The target was a GCN5-related N-acetyl-transferase from Agrococcus jejuensis.

Target sequence: MRSHPSPPDGTTDAADSRQPLVSRRAPPYPGCMSESPEVEIVDAAEQGRFELRVGGELVSFVDYADHDGRRAFPHTQTYPEFGGRGYGTQVVRAALDEAVAAGRSVVPSCPFVRAVVQQHPAEYGALVA

Starting nanobody binder, numbered sequentially along the chain: QVQLAETGGGLVQPGGARTLSCAASESLFSKAPLGWYRQAPGKPRELVAEIEDAGTPKYGDSLKGRFTISRDNAANTVNLQMNNLAPEDTALYYCNAKYKISGVRIFYWGQGTQVTVSS

The predicted pose of the binder on its target:
Amino acid sequence: MRSHPSPPDGTTDAADSRQPLVSRRAPPYPGCMSESPEVEIVDAAEQGRFELRVGGELVSFVDYADHDGRRAFPHTQTYPEFGGRGYGTQVVRAALDEAVAAGRSVVPSCPFVRAVVQQHPAEYGALVA
Amino acid sequence: QVQLAETGGGLVQPGGARTLSCAASESLFSKAPLGWYRQAPGKPRELVAEIEDAGTPKYGDSLKGRFTISRDNAANTVNLQMNNLAPEDTALYYCNAKYKISGVRIFYWGQGTQVTVSS
Repeated sequence: MRSHPSPPDGTTDAADSRQPLVSRRAPPYPGCMSESPEVEIVDAAEQGRFELRVGGELVSFVDYADHDGRRAFPHTQTYPEFGGRGYGTQVVRAALDEAVAAGRSVVPSCPFVRAVVQQHPAEYGALVA
Repeated sequence: QVQLAETGGGLVQPGGARTLSCAASESLFSKAPLGWYRQAPGKPRELVAEIEDAGTPKYGDSLKGRFTISRDNAANTVNLQMNNLAPEDTALYYCNAKYKISGVRIFYWGQGTQVTVSS
């Protein structure tokens, strides 16, 4: 009898007034149908970031901004209740993998992004050249 | 920059037909399965149809064979032909791409186009 099919998914009022997708909070998608919450990575272009969502809840993101033909990554965040689980690395690597596939030049201005690039130079080093 | 843009929504009478179109960026169009989802008020978002570059369509269970998805490779669009529309088809229709790279899936969503079937 729920018009909102999930106790979602939790709250996403942490710091993110820039939500790019409609759905949720109500439970946008059927994340509550699974025994293990699904991890989804969304390129939220209207917000200028890649988002990692678990069961519909925004967990971590990496901001991007395109300038002069290059993609800068100036900021990352993993919300504190989800820290220490590798989500930040996961969303950053997804964004870098997309940059490789798209042939992008990257400016890893966020120290966390820079560290991921430096830890994987065979995969990502050419992005920064 | 907008990666997916939907057009074609609007008001339609029961029994009517409508074609939705999704213009995709060249990179997504060539590299990802593209499809349509819909969300009616108070309901979860559901798959309507999806098509890969190889032209293998999948359809959601609730469509009863009334909808057809196709690709227009010259226009970089994915189109949804909807026939015999009924009030229960009233929803916001979203274009979606599921770009898979290195074992990671990156989801792209359009802003949505409203289809309203008047009773």

All structures and binding effects described here were predicted by computation, and none is an experimental result.

## Variant 1: K31Y

K31Y, in the binder's CDR1, was predicted to bind much more weakly than the starting design, the first incumbent. The lysine had made no consistent contact with the target, and the tyrosine variant could not be placed reliably. The contacts did not explain the loss.

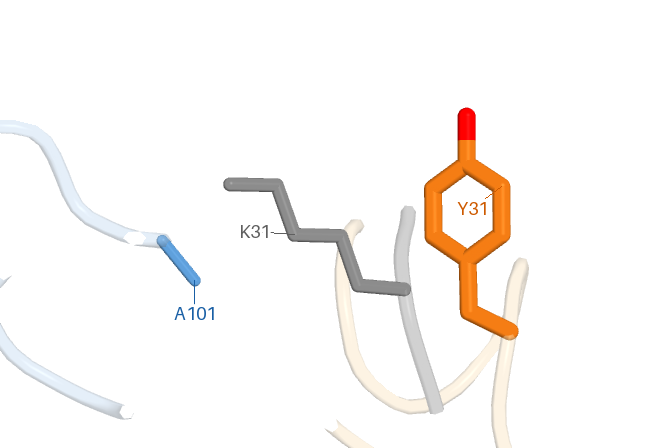
K31Y near target A101, with the old side chain in gray, the new one in orange and target residues in blue. Dashes in these pictures mark polar contacts in a single prediction; the description keeps to bonds found in a majority of the models.

## Variant 2: I101H

Predicted binding was far weaker with I101H, in CDR3. The isoleucine had rested against D97 and E98 on a target helix, and with histidine no dependable complex emerged. Acidic side chains have nonpolar stems, which a branched aliphatic group may cover better than a flat ring.

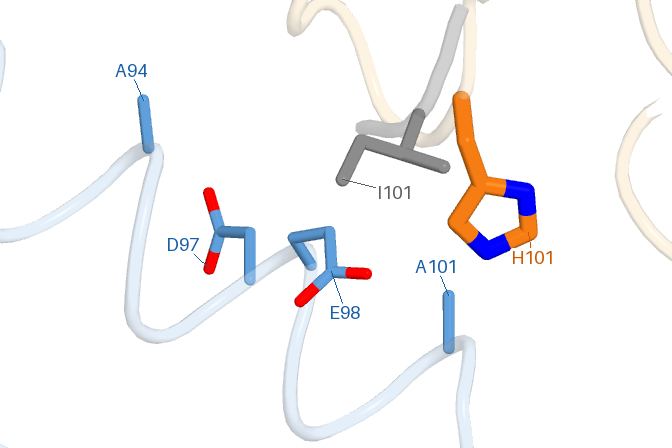
I101H with target A94, D97, E98 and A101.

## Variant 3: Y108L

Y108L, also in CDR3, was predicted to bind much more weakly. The tyrosine had both packed against and hydrogen-bonded to D43 on a target strand. Leucine offers neither a ring nor a hydroxyl, and either loss could have left the binding mode as uncertain as it was.

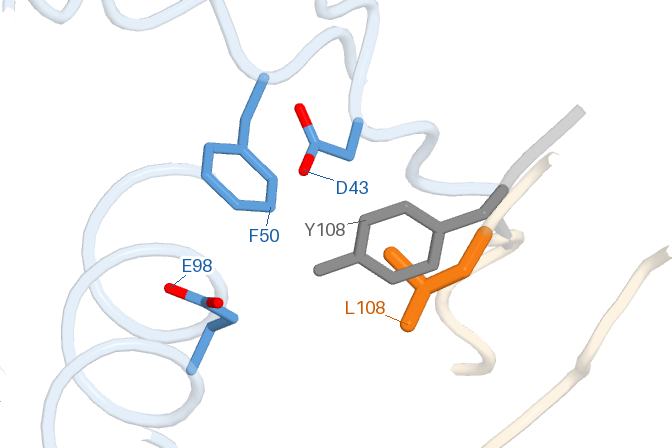
Y108L with target D43, F50 and E98.

## Variant 4: K31F

With K31F, the nanobody was again predicted to bind far more weakly, and its position on the target was unresolved. Both aromatic replacements had fared poorly, though the lysine had no regular target partner to lose. Any role it played may have been indirect.

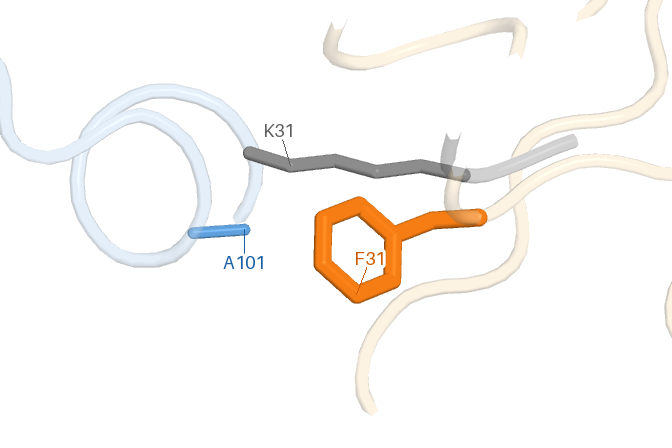
K31F near target A101.

## Variant 5: I101F

I101F was predicted to bind much more weakly than the incumbent. No trustworthy arrangement replaced the isoleucine's packing on target D97 and E98. Phenylalanine is also hydrophobic, so shape probably mattered here as well as nonpolar character.

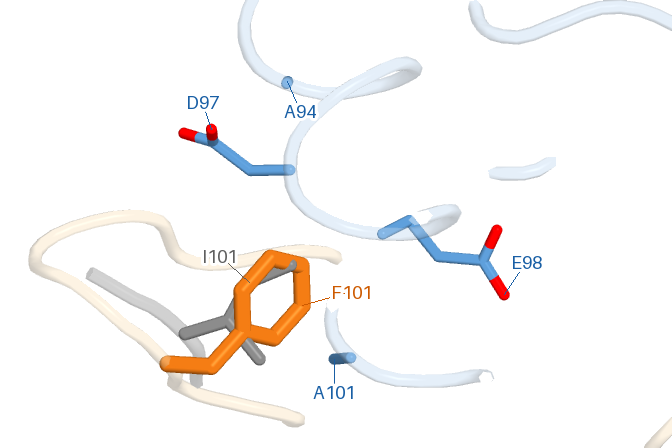
I101F with target A94, D97, E98 and A101.

## Variant 6: Y108N

Much weaker binding was predicted for Y108N. Asparagine still hydrogen-bonded to target D43 but no longer packed against it. The binder shifted, its Y99 settling against target E98 while its I106 lost that contact. A hydrogen bond alone apparently could not stand in for the tyrosine ring.

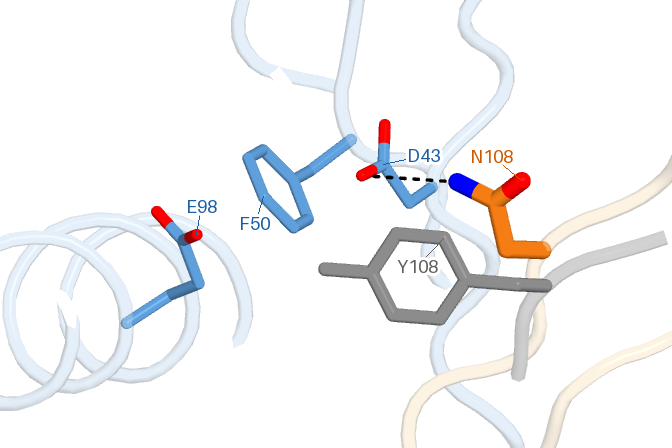
Y108N with target D43, F50 and E98.

## Variant 7: Y99T

Y99T, in CDR3, was predicted to bind more weakly. The tyrosine had only grazed target E98 and A101, and the shorter threonine made no lasting contact. Binder I101 gained packing on target A101, but binder Y108 lost its hydrogen bond to D43. Even a marginal residue seemed able to influence how its loop sat.

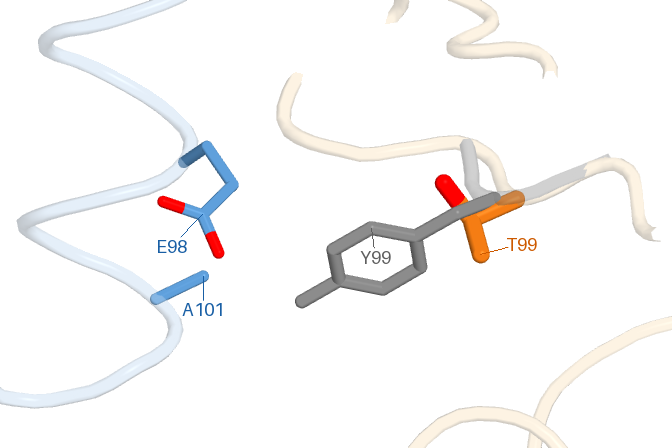
Y99T with target E98 and A101.

## Variant 8: Y99R

Y99R was predicted to bind more tightly and became the incumbent. The arginine only brushed target A101. The binder moved, bringing its S102 against target D97 and giving up the hydrogen bond from its Y108 to D43. A long, positive side chain may have suited the acidic helix surface, though it formed no salt bridge in this variant.

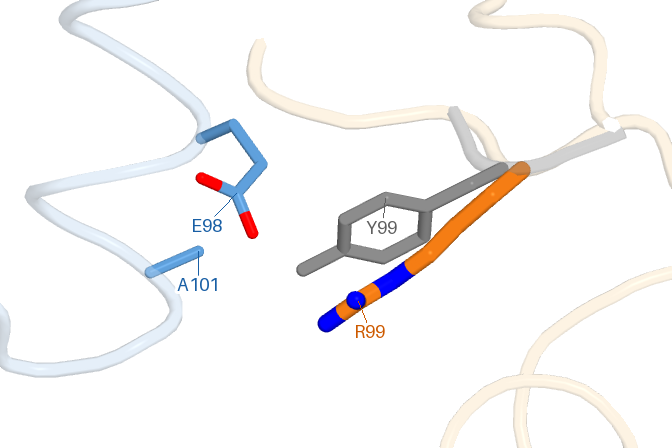
Y99R with target E98 and A101.

## Variant 9: Y108K

Added to the Y99R incumbent, Y108K was predicted to bind far more weakly. Lysine kept the tyrosine's packing on target D43 and added a salt bridge to it, while the binder repositioned and its I106 met target A94. The charge pair evidently did not make up for the ring, perhaps because a flexible chain supports the loop less well.

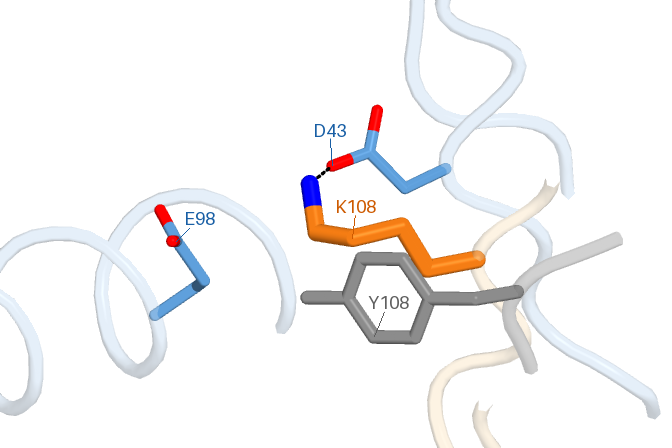
Y108K with target D43 and E98.

## Variant 10: Y108R

The prediction for Y108R was also much weaker binding. Arginine packed on target D43 and formed a salt bridge with it, but lay close to the target's own R104. The binder shifted, and its V104 met target I41. Repulsion may have contributed, but the missing aromatic ring was what every replacement at 108 shared.

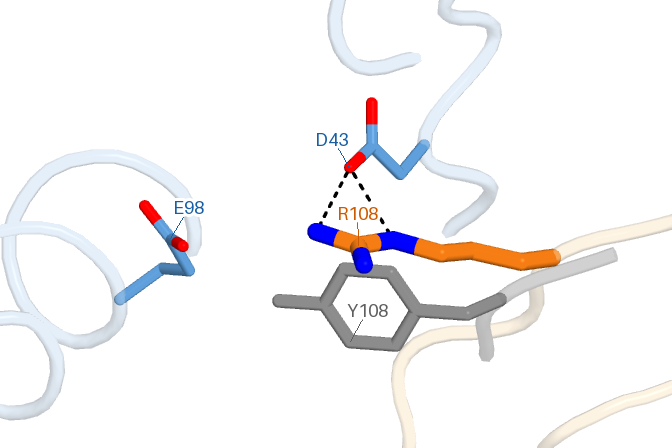
Y108R with target D43 and E98.

## Variant 11: R99D

R99D was predicted to bind far more weakly than the incumbent. The arginine's light contact with target A101 gave way to a complex that could not be modelled with confidence. Aspartate is short and negative, probably a poor match for a helix bearing D97 and E98.

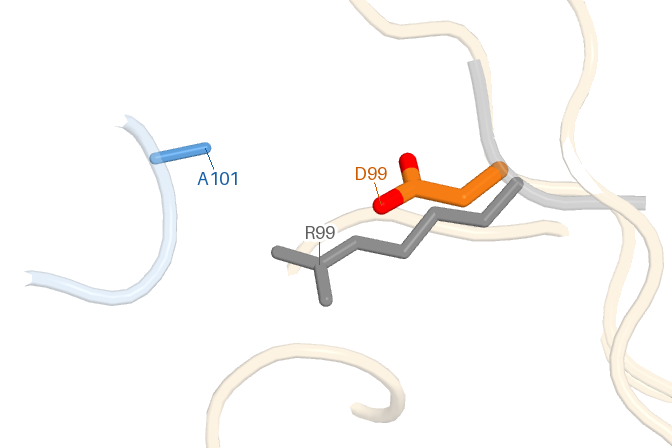
R99D with target A101.

## Variant 12: I106Q

For I106Q, in CDR3, the prediction was much weaker binding. In the incumbent, the isoleucine packed against target I41, D43 and F50, and with glutamine no reliable placement was found. A polar amide likely suited this largely hydrophobic patch on the strands poorly.

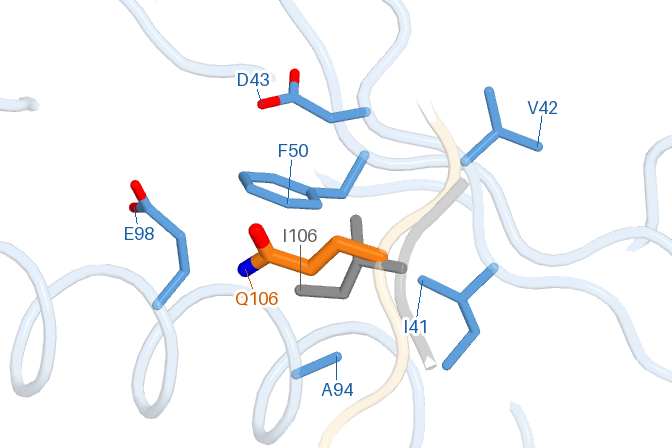
I106Q laid onto the incumbent's pose, with target I41, V42, D43, F50, A94 and E98.

## Variant 13: F107H

F107H, in CDR3, was predicted to bind about as tightly as the incumbent, which stayed in place. Although the binder shifted, histidine retained the packing on target E40 and V42 and the backbone hydrogen bonds to I41 and D43. Such main-chain pairing needs no particular side chain, which may explain why a smaller, more polar ring was tolerated.

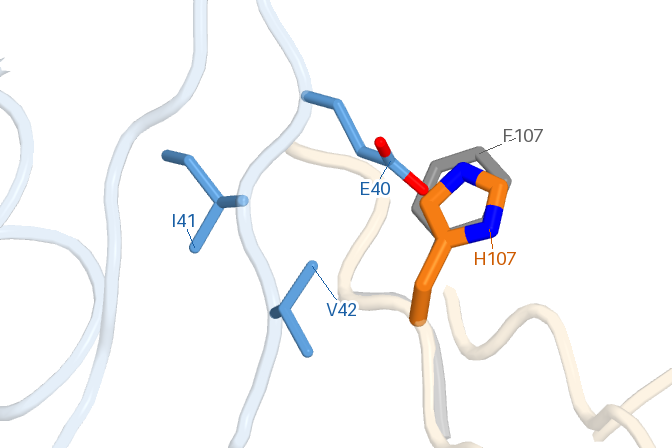
F107H with target E40, I41 and V42.

## Variant 14: Y108L

Y108L, this time on the Y99R background, was once more predicted to bind much more weakly, and its binding mode was undetermined. In this incumbent the tyrosine packed on target D43 without hydrogen-bonding to it. The repeated loss therefore pointed to the ring more than the hydroxyl.

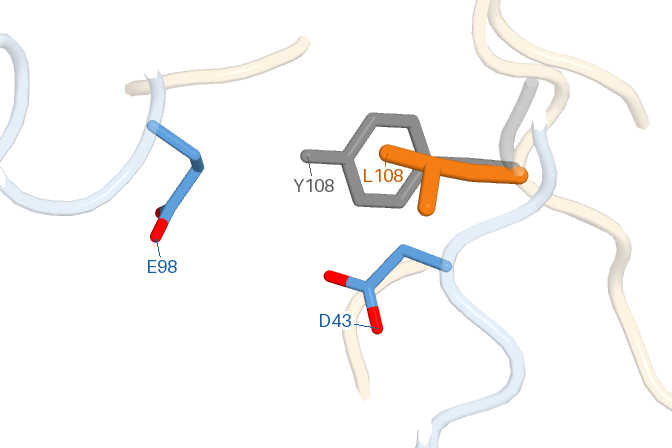
Y108L laid onto the incumbent's pose, with target D43 and E98.

## Variant 15: R105T

Tighter binding was predicted for R105T, in CDR3, and Y99R/R105T became the incumbent. Threonine, like the arginine before it, made only glancing contact with target I41. The gains lay elsewhere: binder R99 formed a salt bridge with target E98, Y108 regained its hydrogen bond to D43, and framework W109 hydrogen-bonded to E40. Threonine favors extended backbones, so it may have steadied the segment that paired with the target strand.

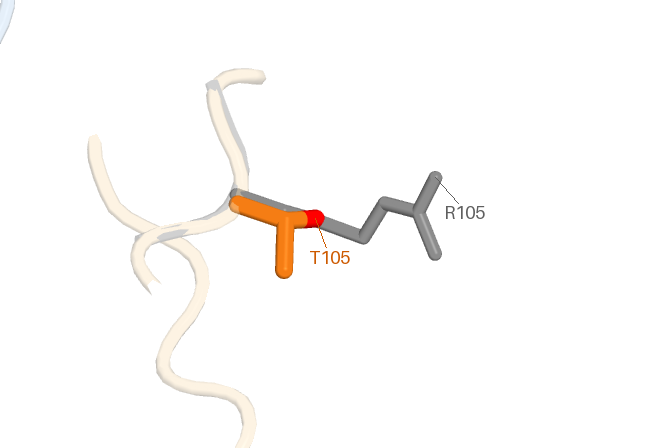
R105T, with no target residue close enough to be drawn.

## Variant 16: I101Y

I101Y was predicted to bind more weakly than Y99R/R105T. Tyrosine packed on the same target residues as isoleucine had, D97, E98 and A101, but the binder moved and its V104 and I106 met target A94. The salt bridge from binder R99 and the hydrogen bonds from Y108 and W109 all disappeared. The larger ring seemed to fit only by displacing the rest of the loop.

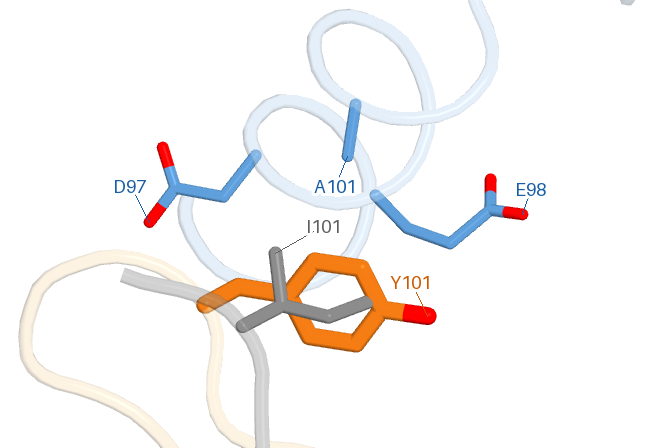
I101Y with target D97, E98 and A101.

## The resulting design

The best design overall carried Y99R/R105T. It was predicted to bind far more tightly than the start, with moderate confidence in the modelled interface.

Final sequence: QVQLAETGGGLVQPGGARTLSCAASESLFSKAPLGWYRQAPGKPRELVAEIEDAGTPKYGDSLKGRFTISRDNAANTVNLQMNNLAPEDTALYYCNAKRKISGVTIFYWGQGTQVTVSS

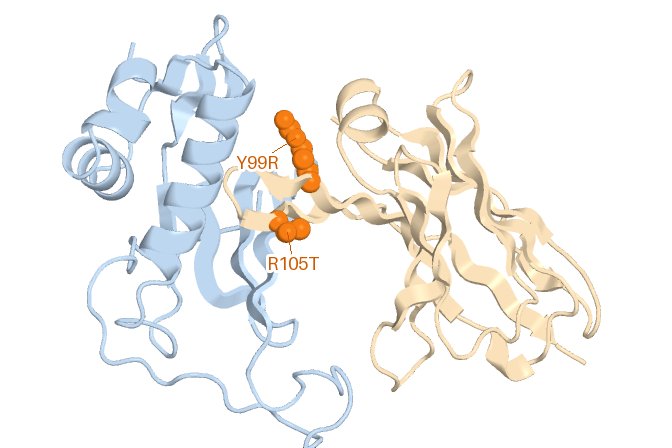
The final complex, with the target in pale blue, the binder in pale orange and the side chains changed by Y99R/R105T as orange spheres.

## What the target wants

The predictions favored a CDR3 that paired its backbone with target I41 and D43 while reaching across to the helix bearing D97, E98 and A101.

Along the strands, they favored a hydrophobic residue at binder 106, where isoleucine met target D43, F50 and the helix's E98, and tyrosine at 108 against D43. Binder 107 supplied the backbone pairing and accepted phenylalanine or histidine. Threonine was preferred to arginine at 105, apparently for indirect reasons. Framework W109 and Q111, neither of them varied, extended the interface with hydrogen bonds to target E40 and E46.

At the helix, the predictions favored the long, positive arginine at binder 99, paired with target E98, and the compact, branched isoleucine at 101, with S102 alongside on target D97.

They disfavored rings at binder 101 and 31, threonine or aspartate at 99, glutamine at 106, and every non-aromatic residue tried at 108. Although this target surface is acidic, positive charge helped only in the right place: even a salt bridge to D43 did not replace the tyrosine.